# A minibinder against PG_1874, mutation by mutation

The starting design is a 68-residue helical minibinder that lays its second and third helices against the target, the UPF0102 protein PG_1874 from Porphyromonas gingivalis.

Target sequence: MADHNDRGRQGEEIALKHLRQQGYQIEALNWQSGRRELDIVASTSRELVVVEVKTRTEGFLLAPEEAVDARKRRLISESAHHYVRMYAIDLPVRFDVISVVLSADGSCKRIEHRENAFPLLLKRSQRSTPRRRRL

Starting design: MTREEHIAEAKRRLERLRSFKDDPKYGQVYAFMEMLIEWISDPNTSDHDFRLWLRRLQKLLKRLEAQQ

Folding the sequences together gives this model.
Amino acid sequence: MADHNDRGRQGEEIALKHLRQQGYQIEALNWQSGRRELDIVASTSRELVVVEVKTRTEGFLLAPEEAVDARKRRLISESAHHYVRMYAIDLPVRFDVISVVLSADGSCKRIEHRENAFPLLLKRSQRSTPRRRRL
Amino acid sequence: MTREEHIAEAKRRLERLRSFKDDPKYGQVYAFMEMLIEWISDPNTSDHDFRLWLRRLQKLLKRLEAQQ
């Protein structure tokens, strides 16, 4: 079944093209490690930039949840922390959201890149004490 | 050491680690190091980016070498 996942894939491709045009170095696409997932990991000379891509189709107003909700922000933060440790990243982490609006026929109508869309969120116990997390 | 000498050394070290290429635990890190070698090998890479990426690559090489 050709499903609506094609529009999500289209949105990610558009976001990727945008990031490359803006001069970002692309480190990973659809990165997974266990249950951890990141849409796009990019970098500049100063920052590792973790990008969440949101895609919607024009003509349906009421995308009232363009923001990444708190649970998703926490999951992304935890995945980014793991990415940083796995690949020995020495850069501070920035979280961006790219919103892609597609026309009904699937063409890109507009793109909005929100830098620093949310801060790094860590569970309180991950900040100060060792956990049962395996290395 | 020149850029070319650094790149050649990193390539030699990575070649000695090829057993990790298909390793279920370290294969992703091996692939990431291959990508870093591509980045530092681009002659248009700035001096700043070269040093940044080389340092990262050297840390990962040392980490995997310690697993042998």

On helix 2, Gln28 hydrogen-bonds to the backbone of target Gln32, Phe32 rests on target Tyr87, Met35 meets target Glu27, and Trp39 covers target Gln25 and Glu27. On helix 3, Arg56 and Lys59 form salt bridges with target Glu27 and Asp90, respectively. Leu52 and Leu60 lie along the target's Tyr87 to Leu91 stretch, and Arg63 reaches the backbone just before it.

All structures and changes in binding here are computed, not measured. Every mutation is in the binder, and each variant is compared with its parent, the best design so far.

## Lysine 25 to glutamate, phenylalanine 32 to methionine, lysine 62 to aspartate

Does this variant gain or lose predicted affinity compared with the parent?

It loses predicted affinity. Only Phe32 has a steady partner beforehand, target Tyr87, and the variant cannot be placed reliably. The ring is removed and two charges are reversed together, so no single mutation can be blamed.

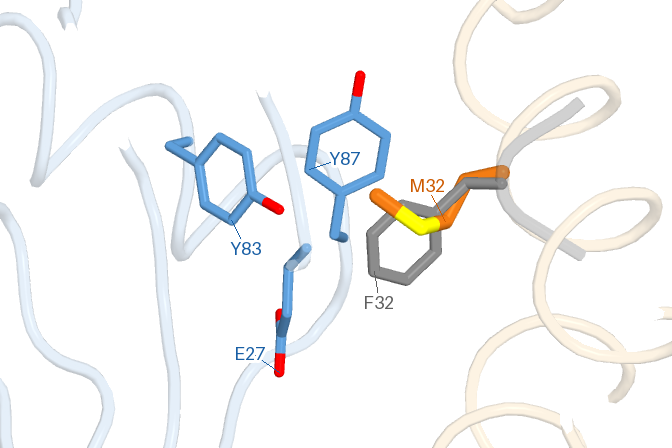
Phenylalanine 32 to methionine, with the old side chain gray, the new one orange, and target Glu27, Tyr83 and Tyr87 blue. Only one of the repeated predictions is pictured each time, with dashes for its possible hydrogen bonds; the description keeps to bonds found in a majority of the models.

## Histidine 6 to tyrosine, valine 29 to isoleucine, tryptophan 53 to tyrosine

Would you expect this variant to bind more tightly or more loosely?

Far more loosely, by prediction. In the parent, Trp53 lies against target Gln25, Val29 grazes target Met86 and Tyr87, and His6 has no lasting contact. The variant finds no dependable position, leaving the cause open.

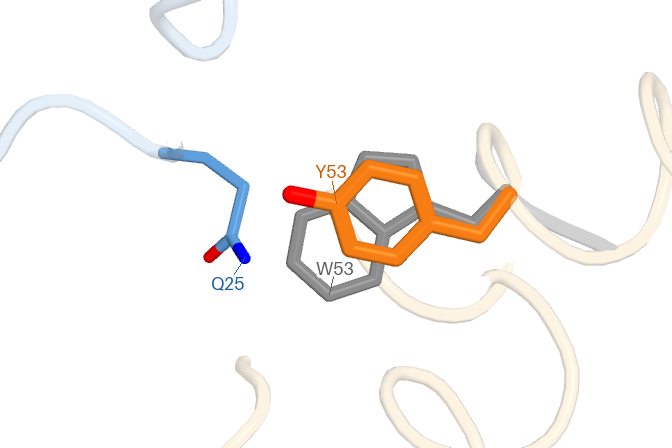
Tryptophan 53 to tyrosine, overlaid on the parent's pose beside target Gln25.

## Phenylalanine 32 to methionine, methionine 35 to leucine, aspartate 49 to leucine

Is predicted binding gained or reduced with these mutations?

Gained, by a large computed margin, and this variant becomes the parent. Met32 keeps the contact with target Tyr87, and Leu35 the one with target Glu27. Leu49 settles against target Ser45, which Asp49 only brushed, and binder Arg56 adds a hydrogen bond to the backbone of target Tyr87. Leucine is easier to bury than aspartate and favors a helix, which may help, but the credit belongs to the set.

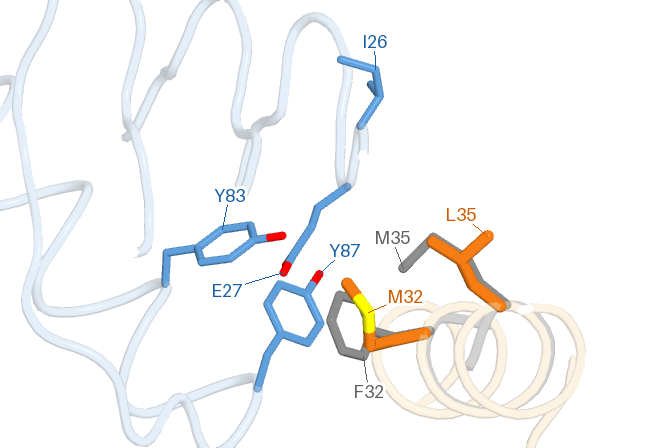
Phenylalanine 32 to methionine and methionine 35 to leucine, with target Ile26, Glu27, Tyr83 and Tyr87.

## Valine 29 to isoleucine, arginine 55 to histidine, arginine 56 to asparagine

By your best estimate, do these mutations strengthen, weaken or preserve binding?

They weaken it greatly, by the computed estimate. In the parent, Val29 leans on target Met86 and Arg55 pairs with target Asp90, while Arg56 engages target Glu27, Tyr87 and Ile89. No clear binding mode remains. The shorter, largely neutral replacements for the arginines probably cannot sustain their salt bridges.

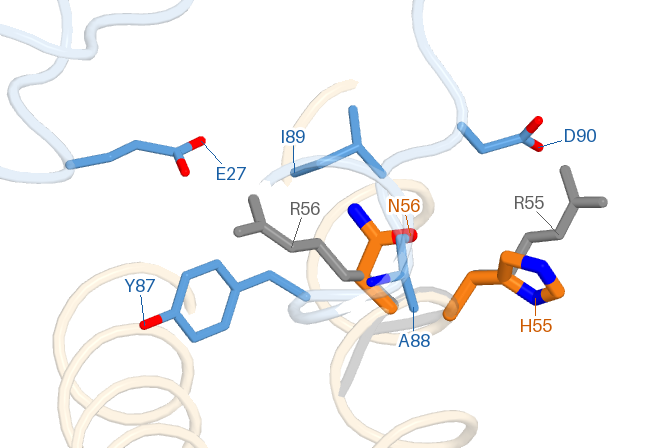
Arginine 56 to asparagine and arginine 55 to histidine, overlaid on the parent's pose near target Glu27, Tyr87 and Asp90.

## Leucine 49 to glutamine, arginine 56 to tryptophan, leucine 60 to lysine

Does this combination gain or lose affinity?

It loses a great deal of predicted affinity, and its placement becomes uncertain. Tryptophan cannot replace the salt bridge to target Glu27, lysine brings a charge to where Leu60 meets target Tyr87 and Ala88, and glutamine replaces a nonpolar contact with target Ser45. Any of these could contribute.

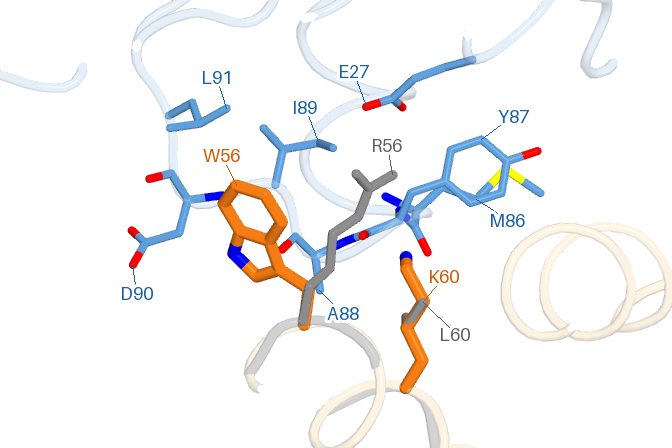
Arginine 56 to tryptophan and leucine 60 to lysine, overlaid on the parent's pose with target Glu27 and Met86 through Leu91.

## Tyrosine 26 to phenylalanine

Would you expect tighter or looser binding than the parent's?

Neither; it is predicted to bind about as well, and the parent stays. This loop position has no persistent target contact with either ring, so the hydroxyl appears dispensable.

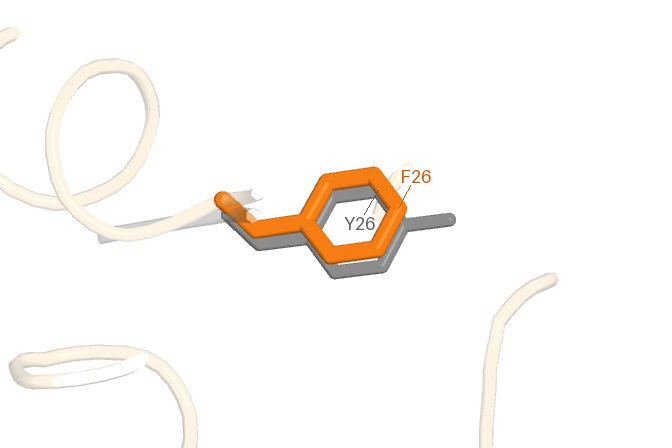
Tyrosine 26 to phenylalanine, with no target residue close enough to draw.

## Methionine 32 to serine, tryptophan 39 to glutamine, arginine 55 to aspartate

Is binding gained or reduced with this set?

Sharply reduced, in the prediction, with no trustworthy pose. Smaller polar side chains replace Met32 on target Tyr87 and Trp39 on target Gln25 and Glu27. Aspartate also puts a like charge where Arg55 pairs with target Asp90. Lost packing and repulsion are both plausible causes.

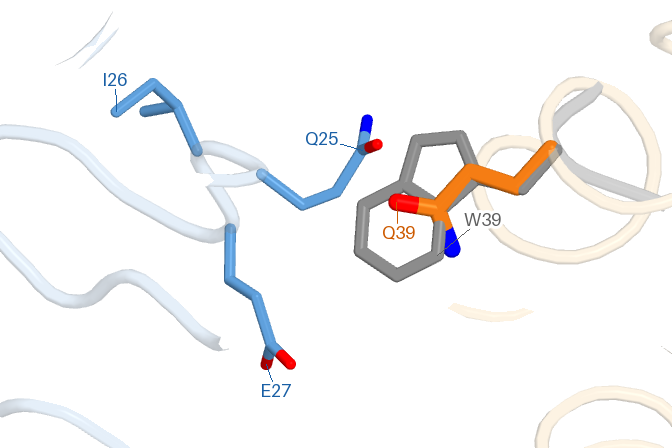
Tryptophan 39 to glutamine, overlaid on the parent's pose with target Gln25, Ile26 and Glu27.

## Lysine 25 to glutamate

Do you estimate that this mutation alone strengthens, weakens or preserves binding?

It preserves predicted binding and is not carried forward. Lys25 has no steady partner, and Glu25 only skims target Met86. The first variant's loss may therefore stem from lysine 62 to aspartate or from the combination, although the parents differ.

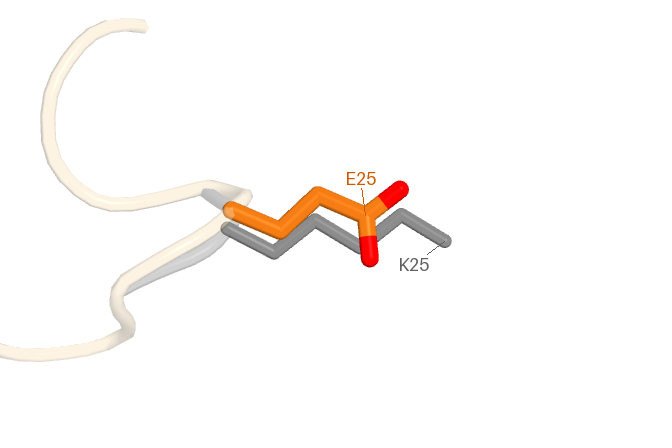
Lysine 25 to glutamate, with no target residue near enough to show.

## Arginine 63 to methionine

Does this variant gain or lose affinity?

It loses predicted affinity. Arg63 hydrogen-bonds to the backbone of target Arg85 and Met86, near the end of a helix, whereas Met63 hardly reaches target Met86. Methionine's side chain cannot donate those bonds, which likely explains the loss.

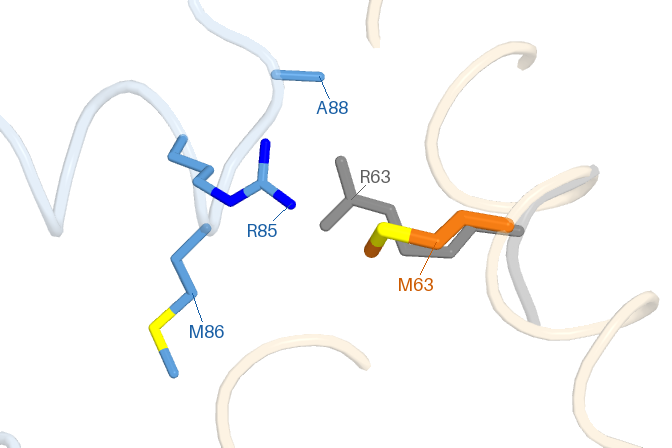
Arginine 63 to methionine, with target Arg85, Met86 and Ala88.

## Methionine 32 to valine, tryptophan 39 to serine, leucine 49 to valine

Would this variant hold the target more tightly or more loosely?

Much more loosely, as modelled, and without a settled position. The side chains facing target Tyr87, Gln25, Glu27 and Ser45 all shrink, and valine and serine are relatively poor helix formers. Both reach and helix stability may suffer.

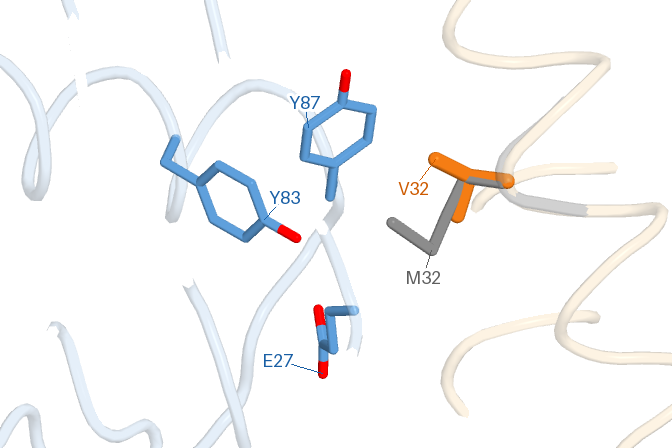
Methionine 32 to valine, overlaid on the parent's pose with target Glu27, Tyr83 and Tyr87.

## Tryptophan 53 to arginine

Is binding gained or reduced with arginine here?

Gained, according to the prediction, and this variant becomes the parent. Trp53 rests on target Gln25, while Arg53 only grazes it, so the contacts do not explain the gain. Perhaps a charged, helix-friendly residue suits this position better than a large ring.

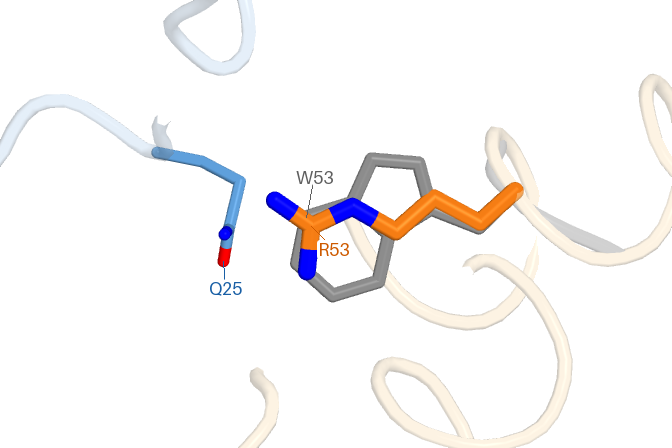
Tryptophan 53 to arginine, beside target Gln25.

## Valine 29 to alanine

What is your estimate: does alanine strengthen, weaken or preserve binding?

It greatly weakens predicted binding. Val29 touches target Met86 and Tyr87 only lightly in this parent, yet the alanine variant has no reliable placement. Such faint contacts do not account for so large an effect.

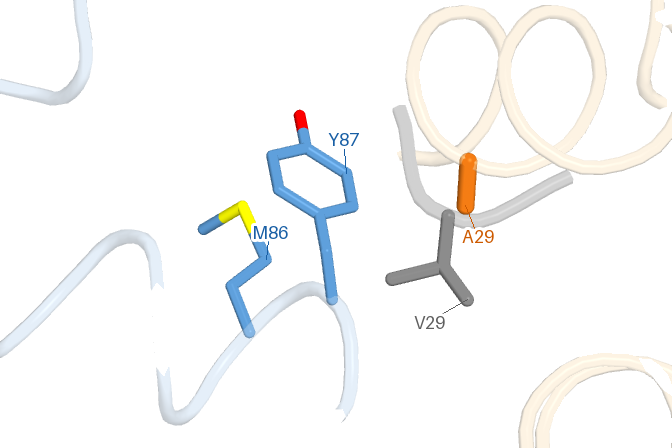
Valine 29 to alanine, with target Met86 and Tyr87.

## Arginine 56 to lysine

Does the lysine variant gain or lose affinity?

It loses predicted affinity heavily, and no convincing complex emerges. Arg56 forms a salt bridge with target Glu27, hydrogen-bonds to the backbone of target Tyr87, and lies against target Ala88 and Ile89. Lysine keeps the charge, so the site seems to need arginine's longer reach and its flat guanidinium group, which can bond in several directions.

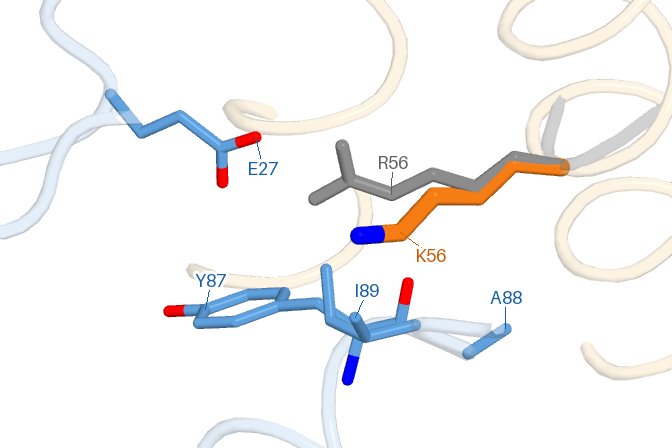
Arginine 56 to lysine, overlaid on the parent's pose with target Glu27, Tyr87, Ala88 and Ile89.

## Glutamine 28 to tryptophan, arginine 55 to tyrosine, arginine 56 to valine

Would you expect these mutations to tighten or loosen binding?

They are predicted to loosen it severely, leaving the pose unresolved. Arg55 has no steady contact in this parent. Likelier causes are the loss of Arg56's network and the bulky ring replacing Gln28, which bonds to the backbone of target Gln32.

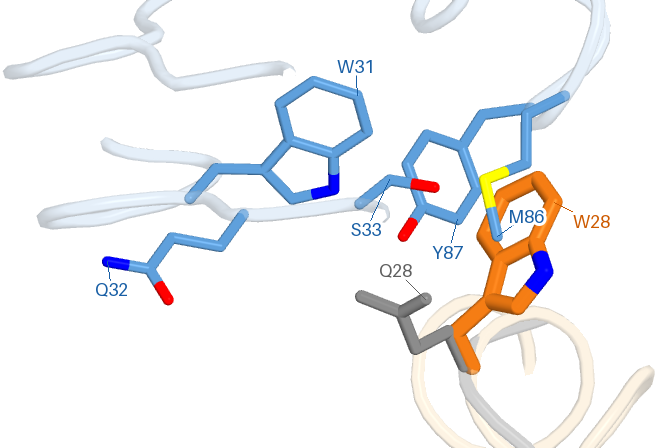
Glutamine 28 to tryptophan, overlaid on the parent's pose with target Trp31, Gln32, Ser33, Met86 and Tyr87.

## Arginine 56 to aspartate

Is binding gained or reduced with aspartate here?

Greatly reduced, by prediction, with no well-defined docking. Aspartate is probably too short to span target Glu27 and Tyr87 as arginine does, and its negative charge should repel the glutamate.

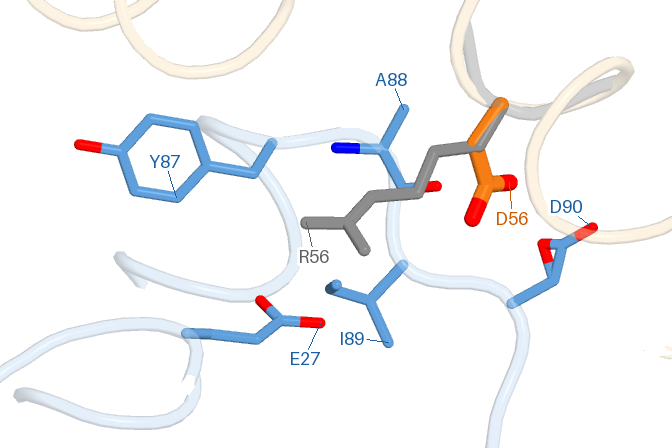
Arginine 56 to aspartate, overlaid on the parent's pose with target Glu27 and Tyr87 through Asp90.

## Arginine 53 to glycine

Would you estimate that glycine strengthens, weakens or preserves binding?

It weakens it sharply, by the computed estimate, and the binder's position becomes doubtful. Arg53 scarcely meets target Gln25, so little direct contact is at stake. Glycine's flexibility may instead destabilize helix 3, about a turn from Arg56.

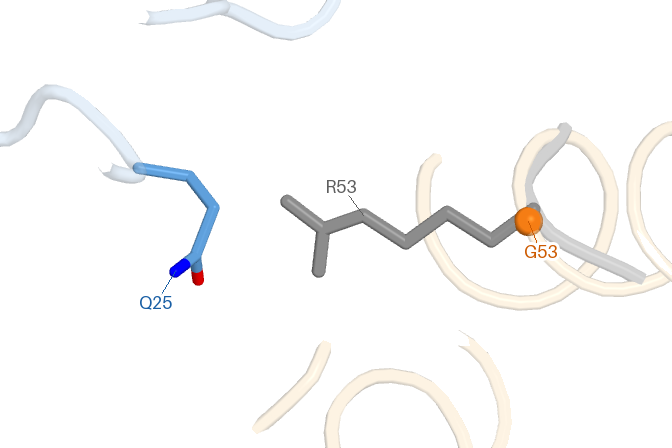
Arginine 53 to glycine, overlaid on the parent's pose beside target Gln25.

## Arginine 56 to glutamate

Does the glutamate variant gain or lose affinity?

It loses much predicted affinity and cannot be positioned with confidence. Although longer than aspartate, glutamate likewise cannot pair with target Glu27 or donate a hydrogen bond to the backbone of target Tyr87, which probably explains the similar result.

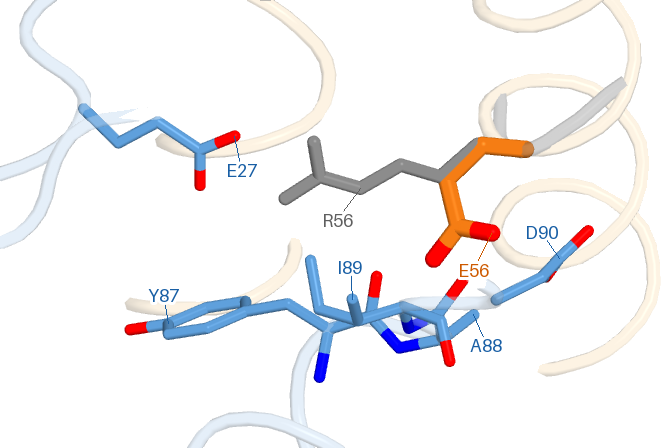
Arginine 56 to glutamate, overlaid on the parent's pose with target Glu27 and Tyr87 through Asp90.

## Tryptophan 39 to arginine

Would this variant bind more tightly or more loosely than the parent?

Far more loosely, as predicted. Arg39 still lies on target Gln25 and adds a hydrogen bond to the backbone of target Ile26. However, the packing against target Glu27 disappears, and binder Arg56 loses its bond to target Tyr87. The broad tryptophan ring may support the neighboring network in a way the new bond cannot replace.

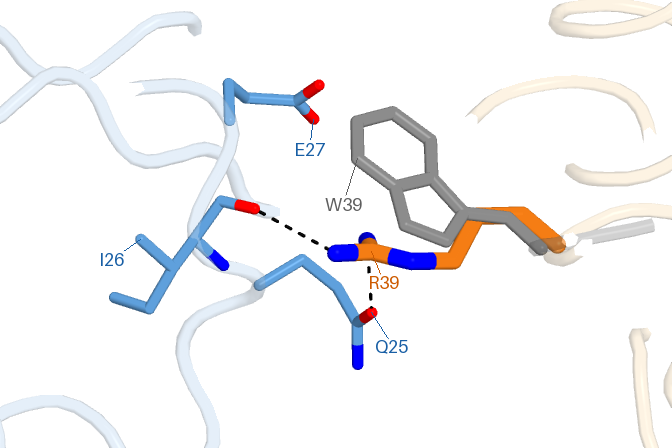
Tryptophan 39 to arginine, with target Gln25, Ile26 and Glu27.

## The resulting design and what the target favors

The best design carries phenylalanine 32 to methionine, methionine 35 to leucine, aspartate 49 to leucine and tryptophan 53 to arginine. It is predicted to bind far better than the start, through a confidently modelled interface.

Final design: MTREEHIAEAKRRLERLRSFKDDPKYGQVYAMMELLIEWISDPNTSDHLFRLRLRRLQKLLKRLEAQQ

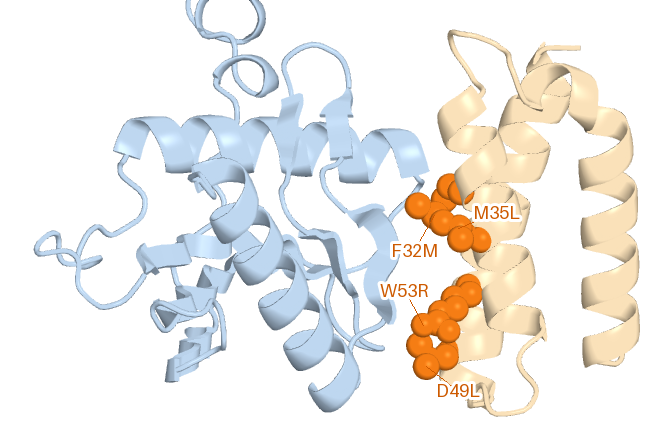
The final complex, with the target pale blue, the binder pale orange, and side chains that differ from the start as orange spheres.

The predictions favor arginine at binder position 56, linking target Glu27 to the target's Tyr87 to Ile89 segment. They also favor tryptophan at 39, over the target's Gln25 to Glu27 strand, and arginine at 63, bonding to the backbone of target Arg85 and Met86. Single mutations support each of these choices.

Nonpolar side chains surround them: Met32 and Leu60 on target Tyr87, Leu49 on target Ser45, and Leu52 on target Ser45 and Leu91. Gln28 bonds to the backbone of target Gln32, and Lys59 rests on target Ala88. None of these is tested alone.

The predictions argue against replacing Arg56, even with lysine, giving up the ring at 39, or removing the hydrogen-bond donor at 63. Light contact does not make a position free to change: valine is strongly preferred to alanine at 29, and arginine to glycine at 53. Binder loop positions 25 and 26 tolerate the single mutations tried, with no predicted gain.